# Redesigning a minibinder for the molybdopterin synthase catalytic subunit

The target is a bacterial molybdopterin synthase catalytic subunit.

Target sequence: MVVEIVDEIDPGQVYAELSHPNSGGICVFVGAVREFTNNEEVTALEFEAYKSMALKEMGKIAGEATQKWELNKVVIRHAVGKKEVEEPVVVVGASSAHREACFEACRYLIDTLKERVPIWKKEIFKNKTVWVSAHP

Starting minibinder: QEFRFEDKNGDREYYRALMILAWFAKRYPEFSKRANKIIKELISKKDKSEKAKKLLKIKYKFGEEGSEDVAGLLKKLEKAL

Modelled complex:
């Protein structure tokens, strides 16, 4: 089980973390910065977290996933700091004997992370910056 | 719903306090009204930057003890304003 908040995400790292002798399936979701929000062009996003609470909530989410599915490995990793368009900002992953649990658990990880974890952002535009609360 | 605040003065601690309070309001629906009241009070304070600094200090201790005493935390936040 890997639960981390980091300055930079390397999505390539996650495959080795999810590998297991009994895992025939591995599922990974990577979230990256898009160039538009609400039809306005952003130049960057900047992520912040209530770090101690975010790690606790991420740990609970990972634990819940292992109770709901038979998983061998789980990864939840989120970046903080300024992220440019196309940069990865979040990676979640699950590995299991078979693909169905992998897909379902991976979906649960990202959806529940966005719902429960105190990670918010600043949207940086050419002429303004907007603080945006954690999204339910 | 998400809260959105244009950054008008660069007061990171003030906006960070608002983000944490907004999270509480959404994470704990049974306490949403109290949390939203705290947000409104903070926004209205003349010394909001100093109050935000106080609120952020309370957050560190809450995170270490778990979330079971949300009502107690909210009472401390209300008292700090």
């Amino acid at each position: 089980m890997v639960v981390e908040i980091v300055d930079e995400i390397d999505p390539g790292q996650v495959y080795a973390e999810l590998s297991h002798p009994n895992s025939g399936g591995i599922c990974v979701f990577v979230g990256a910065v898009r160039e538009f929000t609400n039809n306005e062009e952003v130049t960057a996003l900047e992520f912040e977290a209530y770090k101690s609470m975010a790690l606790k909530e991420m740990g609970k989410i990972a634990g819940e996933a292992t109770q709901k599915w038979e998983l061998n490995k789980v990864v939840i990793r989120h970046a903080v700091g300024k992220k440019e368009v196309e940069e990865p900002v979040v990676v979640v992953g699950a590995s299991s004997a078979h693909r169905e649990a992998c897909f379902e658990a991976c979906r649960y990880l990202i959806d529940t992370l966005k719902e429960r974890v105190p990670i918010w952002k600043k949207e940086i535009f050419k002429n303004k910056t907007v603080w945006v609360s954690a999204h339910p | 719903q998400e809260f959105r605040f244009e950054d008008k003065n660069g007061d990171r601690e003030y906006y960070r306090a608002l983000m944490i309070l907004a999270w509480f309001a959404k994470r704990y629906p049974e306490f949403s009204k109290r949390a939203n009241k705290i947000i409104k009070e903070l926004i209205s304070k003349k010394d909001k930057s100093e109050k935000a600094k106080k609120l952020l200090k309370i957050k560190y201790k809450f995170g270490e003890e778990g979330s079971e005493d949300v009502a107690g935390l909210l009472k401390k936040l209300e008292k700090a304003l």

All structures and binding outcomes here are predictions from modeled complexes, not measurements.

Step 1. Mutant E2F is predicted to preserve target binding. In the binder's opening loop, glutamate rests against the target's V132, and phenylalanine does the same. A larger, more hydrophobic side chain finds no new partner, and the starting design remains the template.

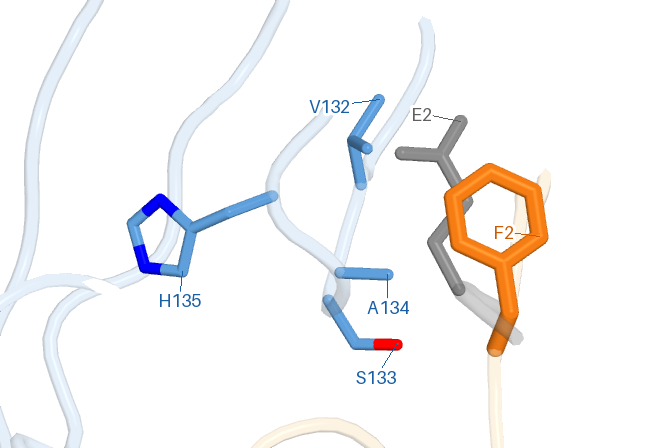
E2F near the target's V132, S133 and H135, with the old side chain gray, the new one orange and target residues blue. Throughout, dashed lines are the polar contacts of just the one model drawn; the text goes by what most predictions agree on, which may be fewer bonds.

Step 2. In the K48P variant, predicted recognition of the target improves over the template. Neither lysine nor proline holds a lasting target contact from this spot in binder helix 3. Elsewhere, the binder's F5, E65 and G66 gain contacts with the target's W131, S52 and Y50, respectively, while F3, R16 and M19 give some up. Proline restricts the backbone, so it may act indirectly by changing how the helix sits. K48P joins the template.

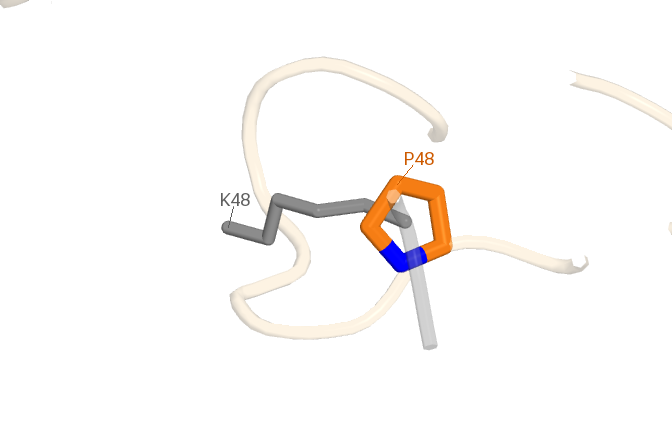
K48P, with the old binder laid onto the new pose and no target residue near enough to draw.

Step 3. The modeled effect of E65H is reduced target engagement relative to the template. The helix 3 glutamate leans on the target's S52, whereas histidine finds no stable partner. The neighboring binder residue G66 also loses its backbone hydrogen bond to the target's Y50, suggesting that the ring unsettles this stretch. E65 stays.

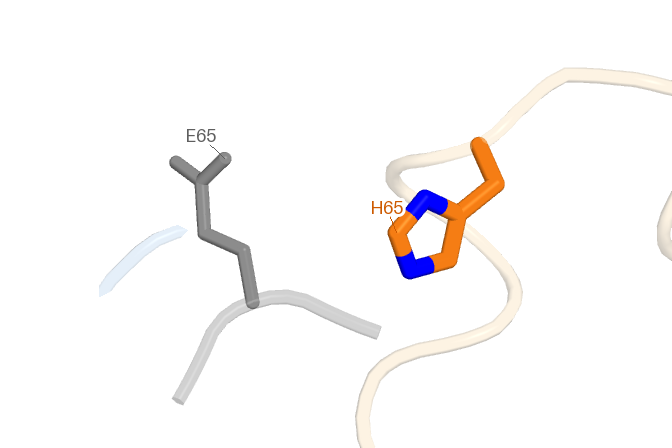
E65H, with the old binder superposed on the new pose and no target residue within drawing range.

Step 4. The R27N variant shows poorer predicted binding. From binder helix 1, arginine forms a salt bridge with the target's E57, despite the positive target residue K60 nearby. Asparagine is short and neutral and only grazes the target's R116. The lost salt bridge is the likely cost, and arginine is kept.

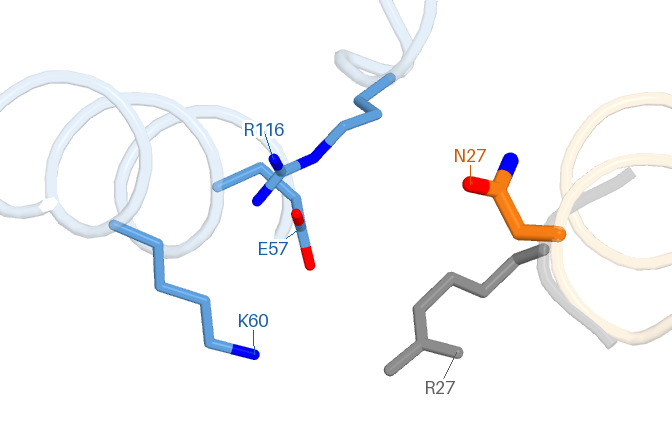
R27N with the target's E57, K60 and R116.

Step 5. Mutant F3W has diminished binding in the model. This loop residue hydrogen-bonds to the target's S133 through its backbone, which tryptophan does just as phenylalanine did. The bigger ring adds no contact, and among several distant shifts the binder's F24 and G66 lose the target's Y50. The local contacts do not explain the decline, and F3 stays.

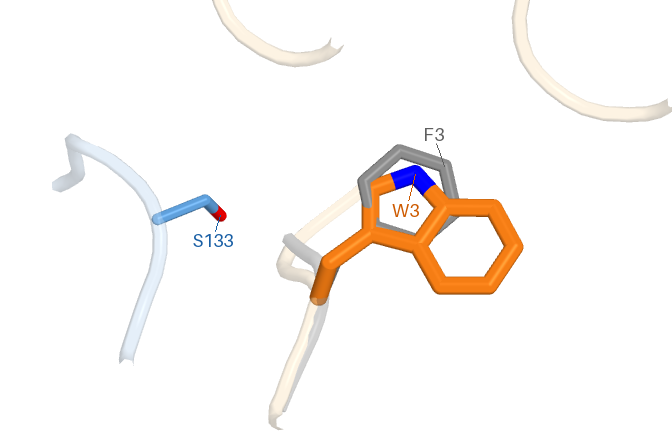
F3W beside the target's S133.

Step 6. In the R12K variant, predicted recognition is poorer than in the template. Arginine in binder helix 1 both pairs with the target's E48 and lies against its W131. Lysine keeps the salt bridge but loses the tryptophan, so positive charge alone appears insufficient here. The replacement is dropped.

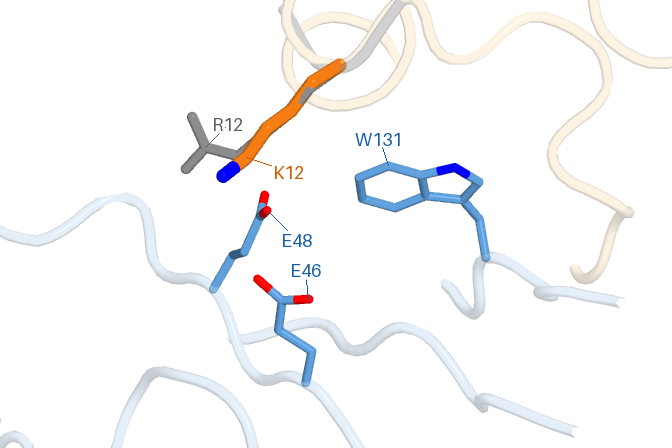
R12K with the target's E46, E48 and W131.

Step 7. The computed effect of K26F is weaker engagement than the template achieves. This helix 1 lysine hydrogen-bonds to the backbone of the target's E115 and A134 and touches H135. Phenylalanine sits against E115 and H135, but its side chain cannot donate hydrogen bonds. Exposed backbone oxygens probably prefer the amine, so K26 stays.

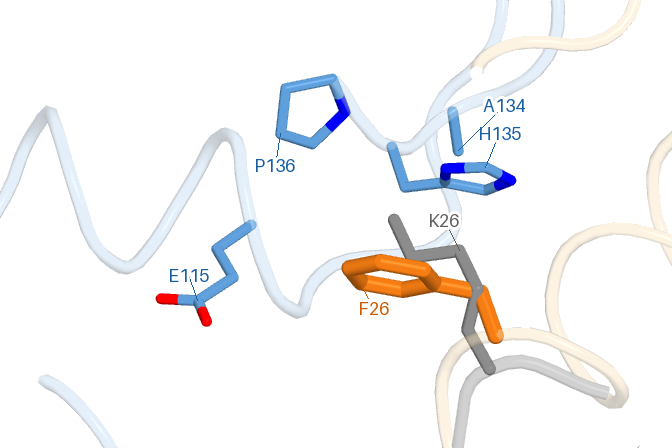
K26F among the target's E115, A134, H135 and P136.

Step 8. The R12D variant shows poorer predicted binding. Aspartate still touches the target's W131 but cannot form a salt bridge with its E48, which pairs with the binder's R16 instead. A short side chain may cover the tryptophan less well, while holding a negative charge near an acidic patch. The template keeps arginine.

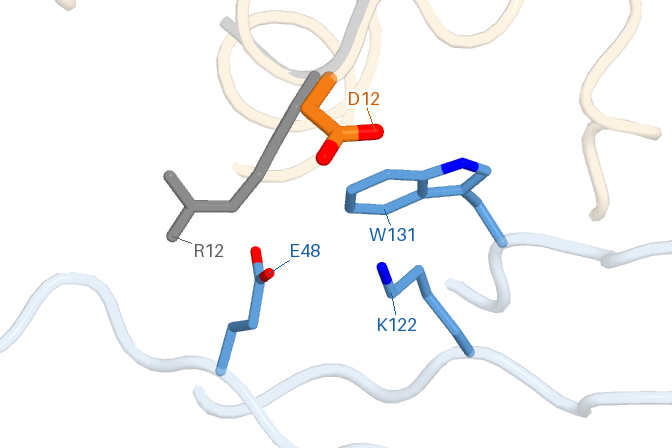
R12D with the target's E48, K122 and W131.

Step 9. Mutant E6P is expected to diminish target binding. Glutamate in binder strand 1 contacts the target's K128, while proline only brushes T129 and V130. The adjacent binder residue F5 also loses its side-chain contact with the target's W131. Proline lacks a backbone NH and fits strands poorly, so it plausibly distorts the segment that pairs with the target. It is not adopted.

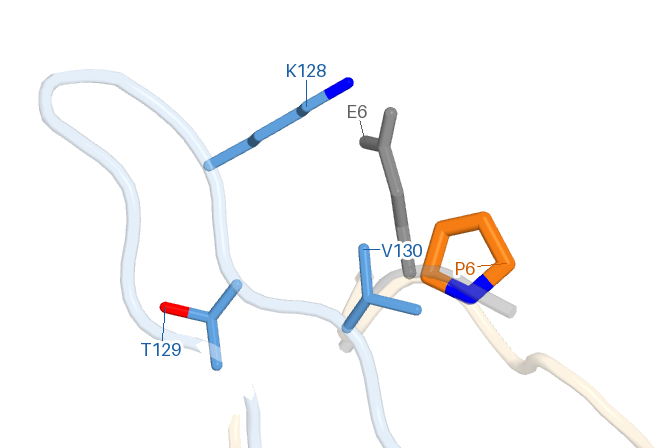
E6P alongside the target's K128, T129 and V130.

Step 10. In the R12M variant, modeled recognition is about equal to that of the template. Methionine gives up the salt bridge to the target's E48 but stays against W131, and the binder's R16 picks up both residues. The charge at position 12 thus looks dispensable when a long side chain still meets the tryptophan. With no clear gain, the template is unchanged.

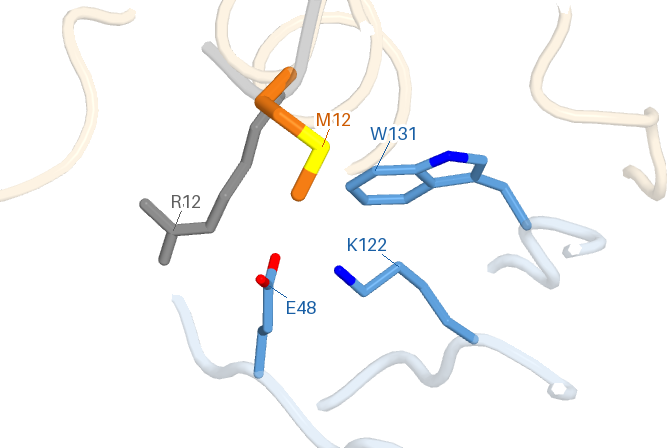
R12M near the target's E48, K122 and W131.

Step 11. The predicted effect of F3Y is reduced engagement relative to the template. The backbone hydrogen bonds to the target's S133 survive, and the added hydroxyl finds no target partner. As with tryptophan, the binder's E65 and G66 lose their hold on the target's S52 and Y50. The cause is unclear, but phenylalanine outperforms both larger rings and remains.

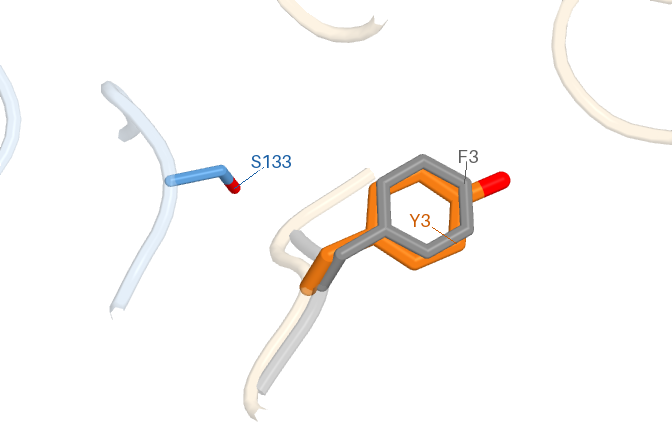
F3Y next to the target's S133.

Step 12. The M19T variant shows much poorer predicted binding. Methionine reaches from binder helix 1 to the target's W120, W131 and S133. Threonine retains W120 and S133 and picks up A134, but loses W131. A long, flexible, nonpolar chain seems necessary to fill the space between the tryptophans, and threonine is also less comfortable in a helix. M19 is retained.

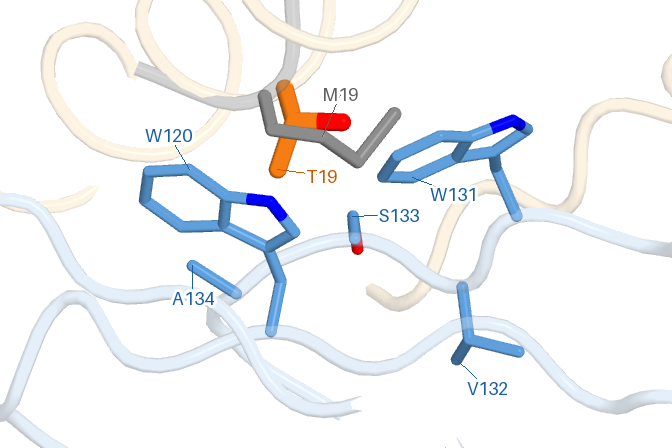
M19T with the target's W120, W131, S133 and A134.

Step 13. Mutant F5K has sharply diminished binding in the model. Both residues hydrogen-bond from binder strand 1 to the backbone of the target's W131, but only phenylalanine also presses against that residue. Lysine puts a charge where a hydrophobic ring was, which may disturb both the interface and the binder's own packing. F5 stays.

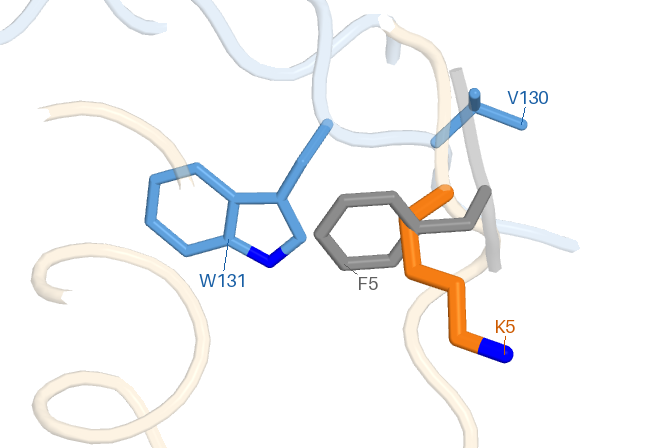
F5K beside the target's V130 and W131.

Step 14. In the K59L variant, predicted recognition is improved over the template. Lysine in binder helix 3 has no persistent target contact, whereas leucine makes a backbone hydrogen bond to the target's Y50. Since that bond uses the main chain, leucine probably helps by settling the helix into position. The binder's F3, R12 and R16 gain contacts with the target's S133, E46 and E48, respectively. The contacts that F5, E65 and G66 acquired in step 2 disappear, so those are apparently not essential. K59L is carried forward with K48P.

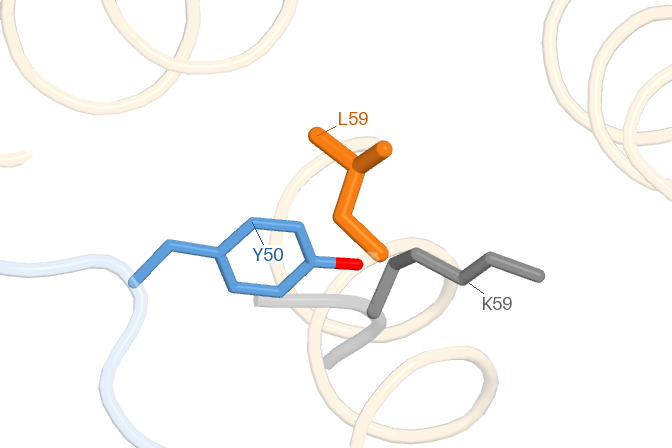
K59L near the target's Y50, with the old binder laid onto the new pose.

Step 15. The modeled effect of R12E is engagement comparable to the new template. Arginine now forms salt bridges with the target's E46 and E48 but sits near its positive K122. Glutamate reverses the arrangement, pairing with K122 while facing the like charge of E48, and it keeps W131. This mixed patch seems to accept either charge, and glutamate's extra length may explain why it is tolerated when aspartate, on the earlier template, was not. R12 remains.

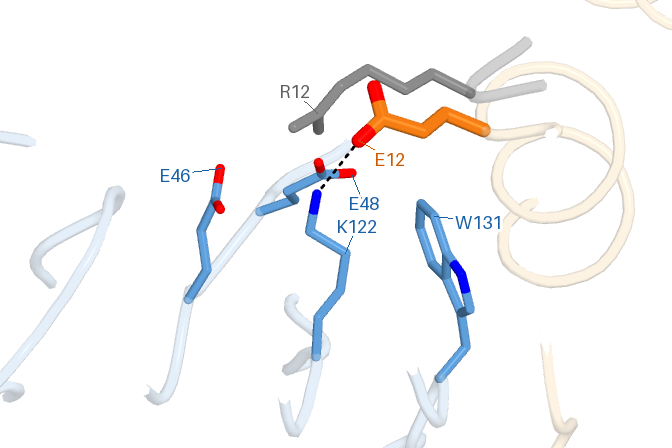
R12E among the target's E46, E48, K122 and W131.

Step 16. The E2L variant shows essentially unchanged predicted binding. Leucine exchanges glutamate's contact with the target's V132 for one with H135. Together with E2F, this suggests a permissive loop position where hydrophobicity earns little. The template keeps E2.

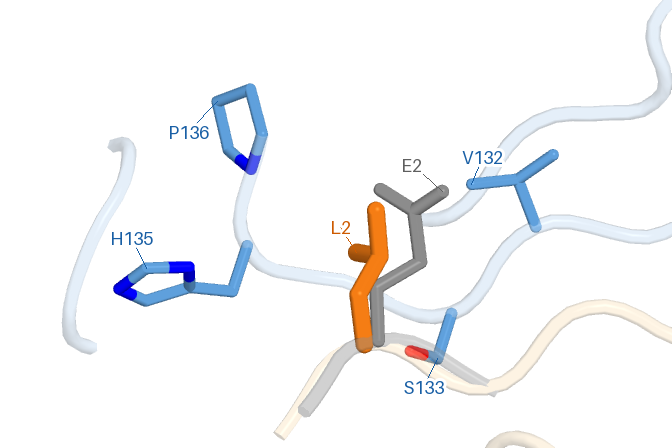
E2L near the target's V132, S133, H135 and P136.

Step 17. Mutant Y15W is predicted to diminish target binding. Tyrosine in binder helix 1 lies against the target's W131, and tryptophan extends to W120 as well. However, the binder's R12 loses W131, and its R16 no longer rests against the target's E48 and W120. The bulkier ring appears to crowd out its neighbors, so Y15 stays.

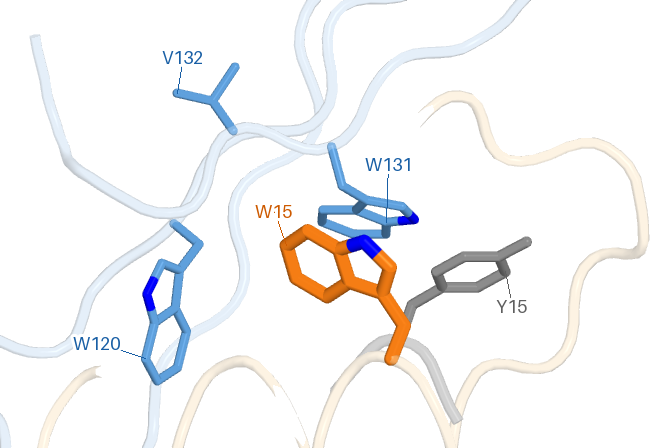
Y15W with the target's W120, W131 and V132.

Step 18. In the E68D variant, computed recognition is about equal to that of the template. Both acids form a salt bridge with the target's K56 from a binder loop, which may be flexible enough to absorb the difference in length. The template is unchanged.

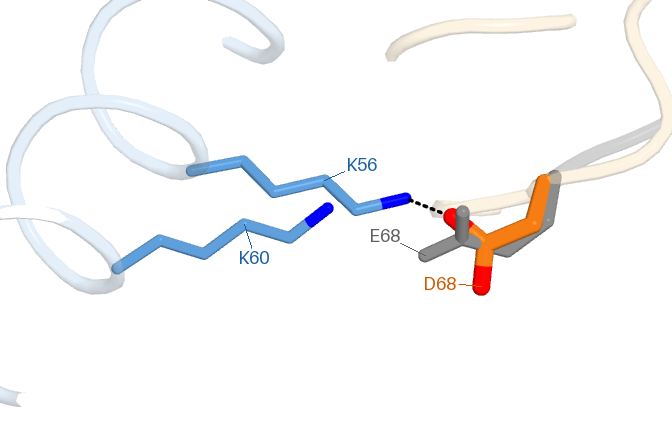
E68D with the target's K56 and K60.

The best design overall carries K48P and K59L. Its predicted binding is far better than that of the starting design, and its interface is modeled with confidence.

Final sequence: QEFRFEDKNGDREYYRALMILAWFAKRYPEFSKRANKIIKELISKKDPSEKAKKLLKILYKFGEEGSEDVAGLLKKLEKAL

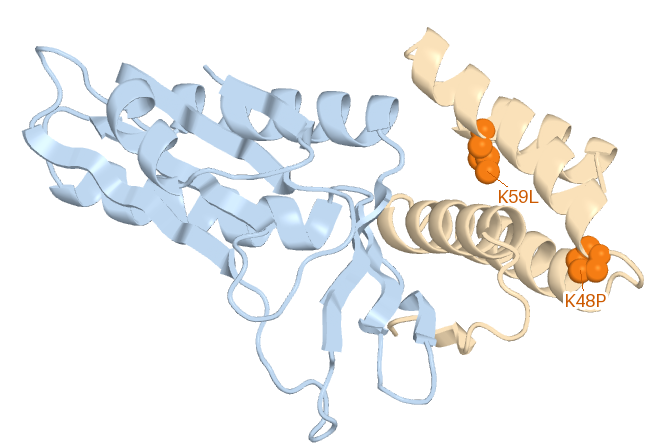
The final complex, with the target pale blue, the binder pale orange and side chains that differ from the start as orange spheres.

The predictions favor a binder that pairs its backbone with the target's T129, W131 and S133, using positions 7, 5 and 3, and covers the target's W120 and W131 with helix 1. The most sensitive positions tested are the binder's F5 and M19, which appear to need a hydrophobic ring and a long nonpolar chain, respectively. Phenylalanine is preferred at 3 and tyrosine at 15. Position 12 accepts arginine, methionine or glutamate, all fairly long residues that stay against the target's W131.

Around this center, the models favor a hydrogen-bond donor at binder position 26, arginine at 27 for the target's E57, and glutamate over histidine at 65. Either acid serves at 68, opposite the target's K56. Proline at 48 and leucine at 59 probably help by positioning the binder near the target's Y50. The changes to avoid, by these predictions, are larger rings at 3 or 15, lysine at 5, proline within strand 1, lysine or aspartate at 12, a short polar residue at 19, and removal of the lysine at 26 or the arginine at 27.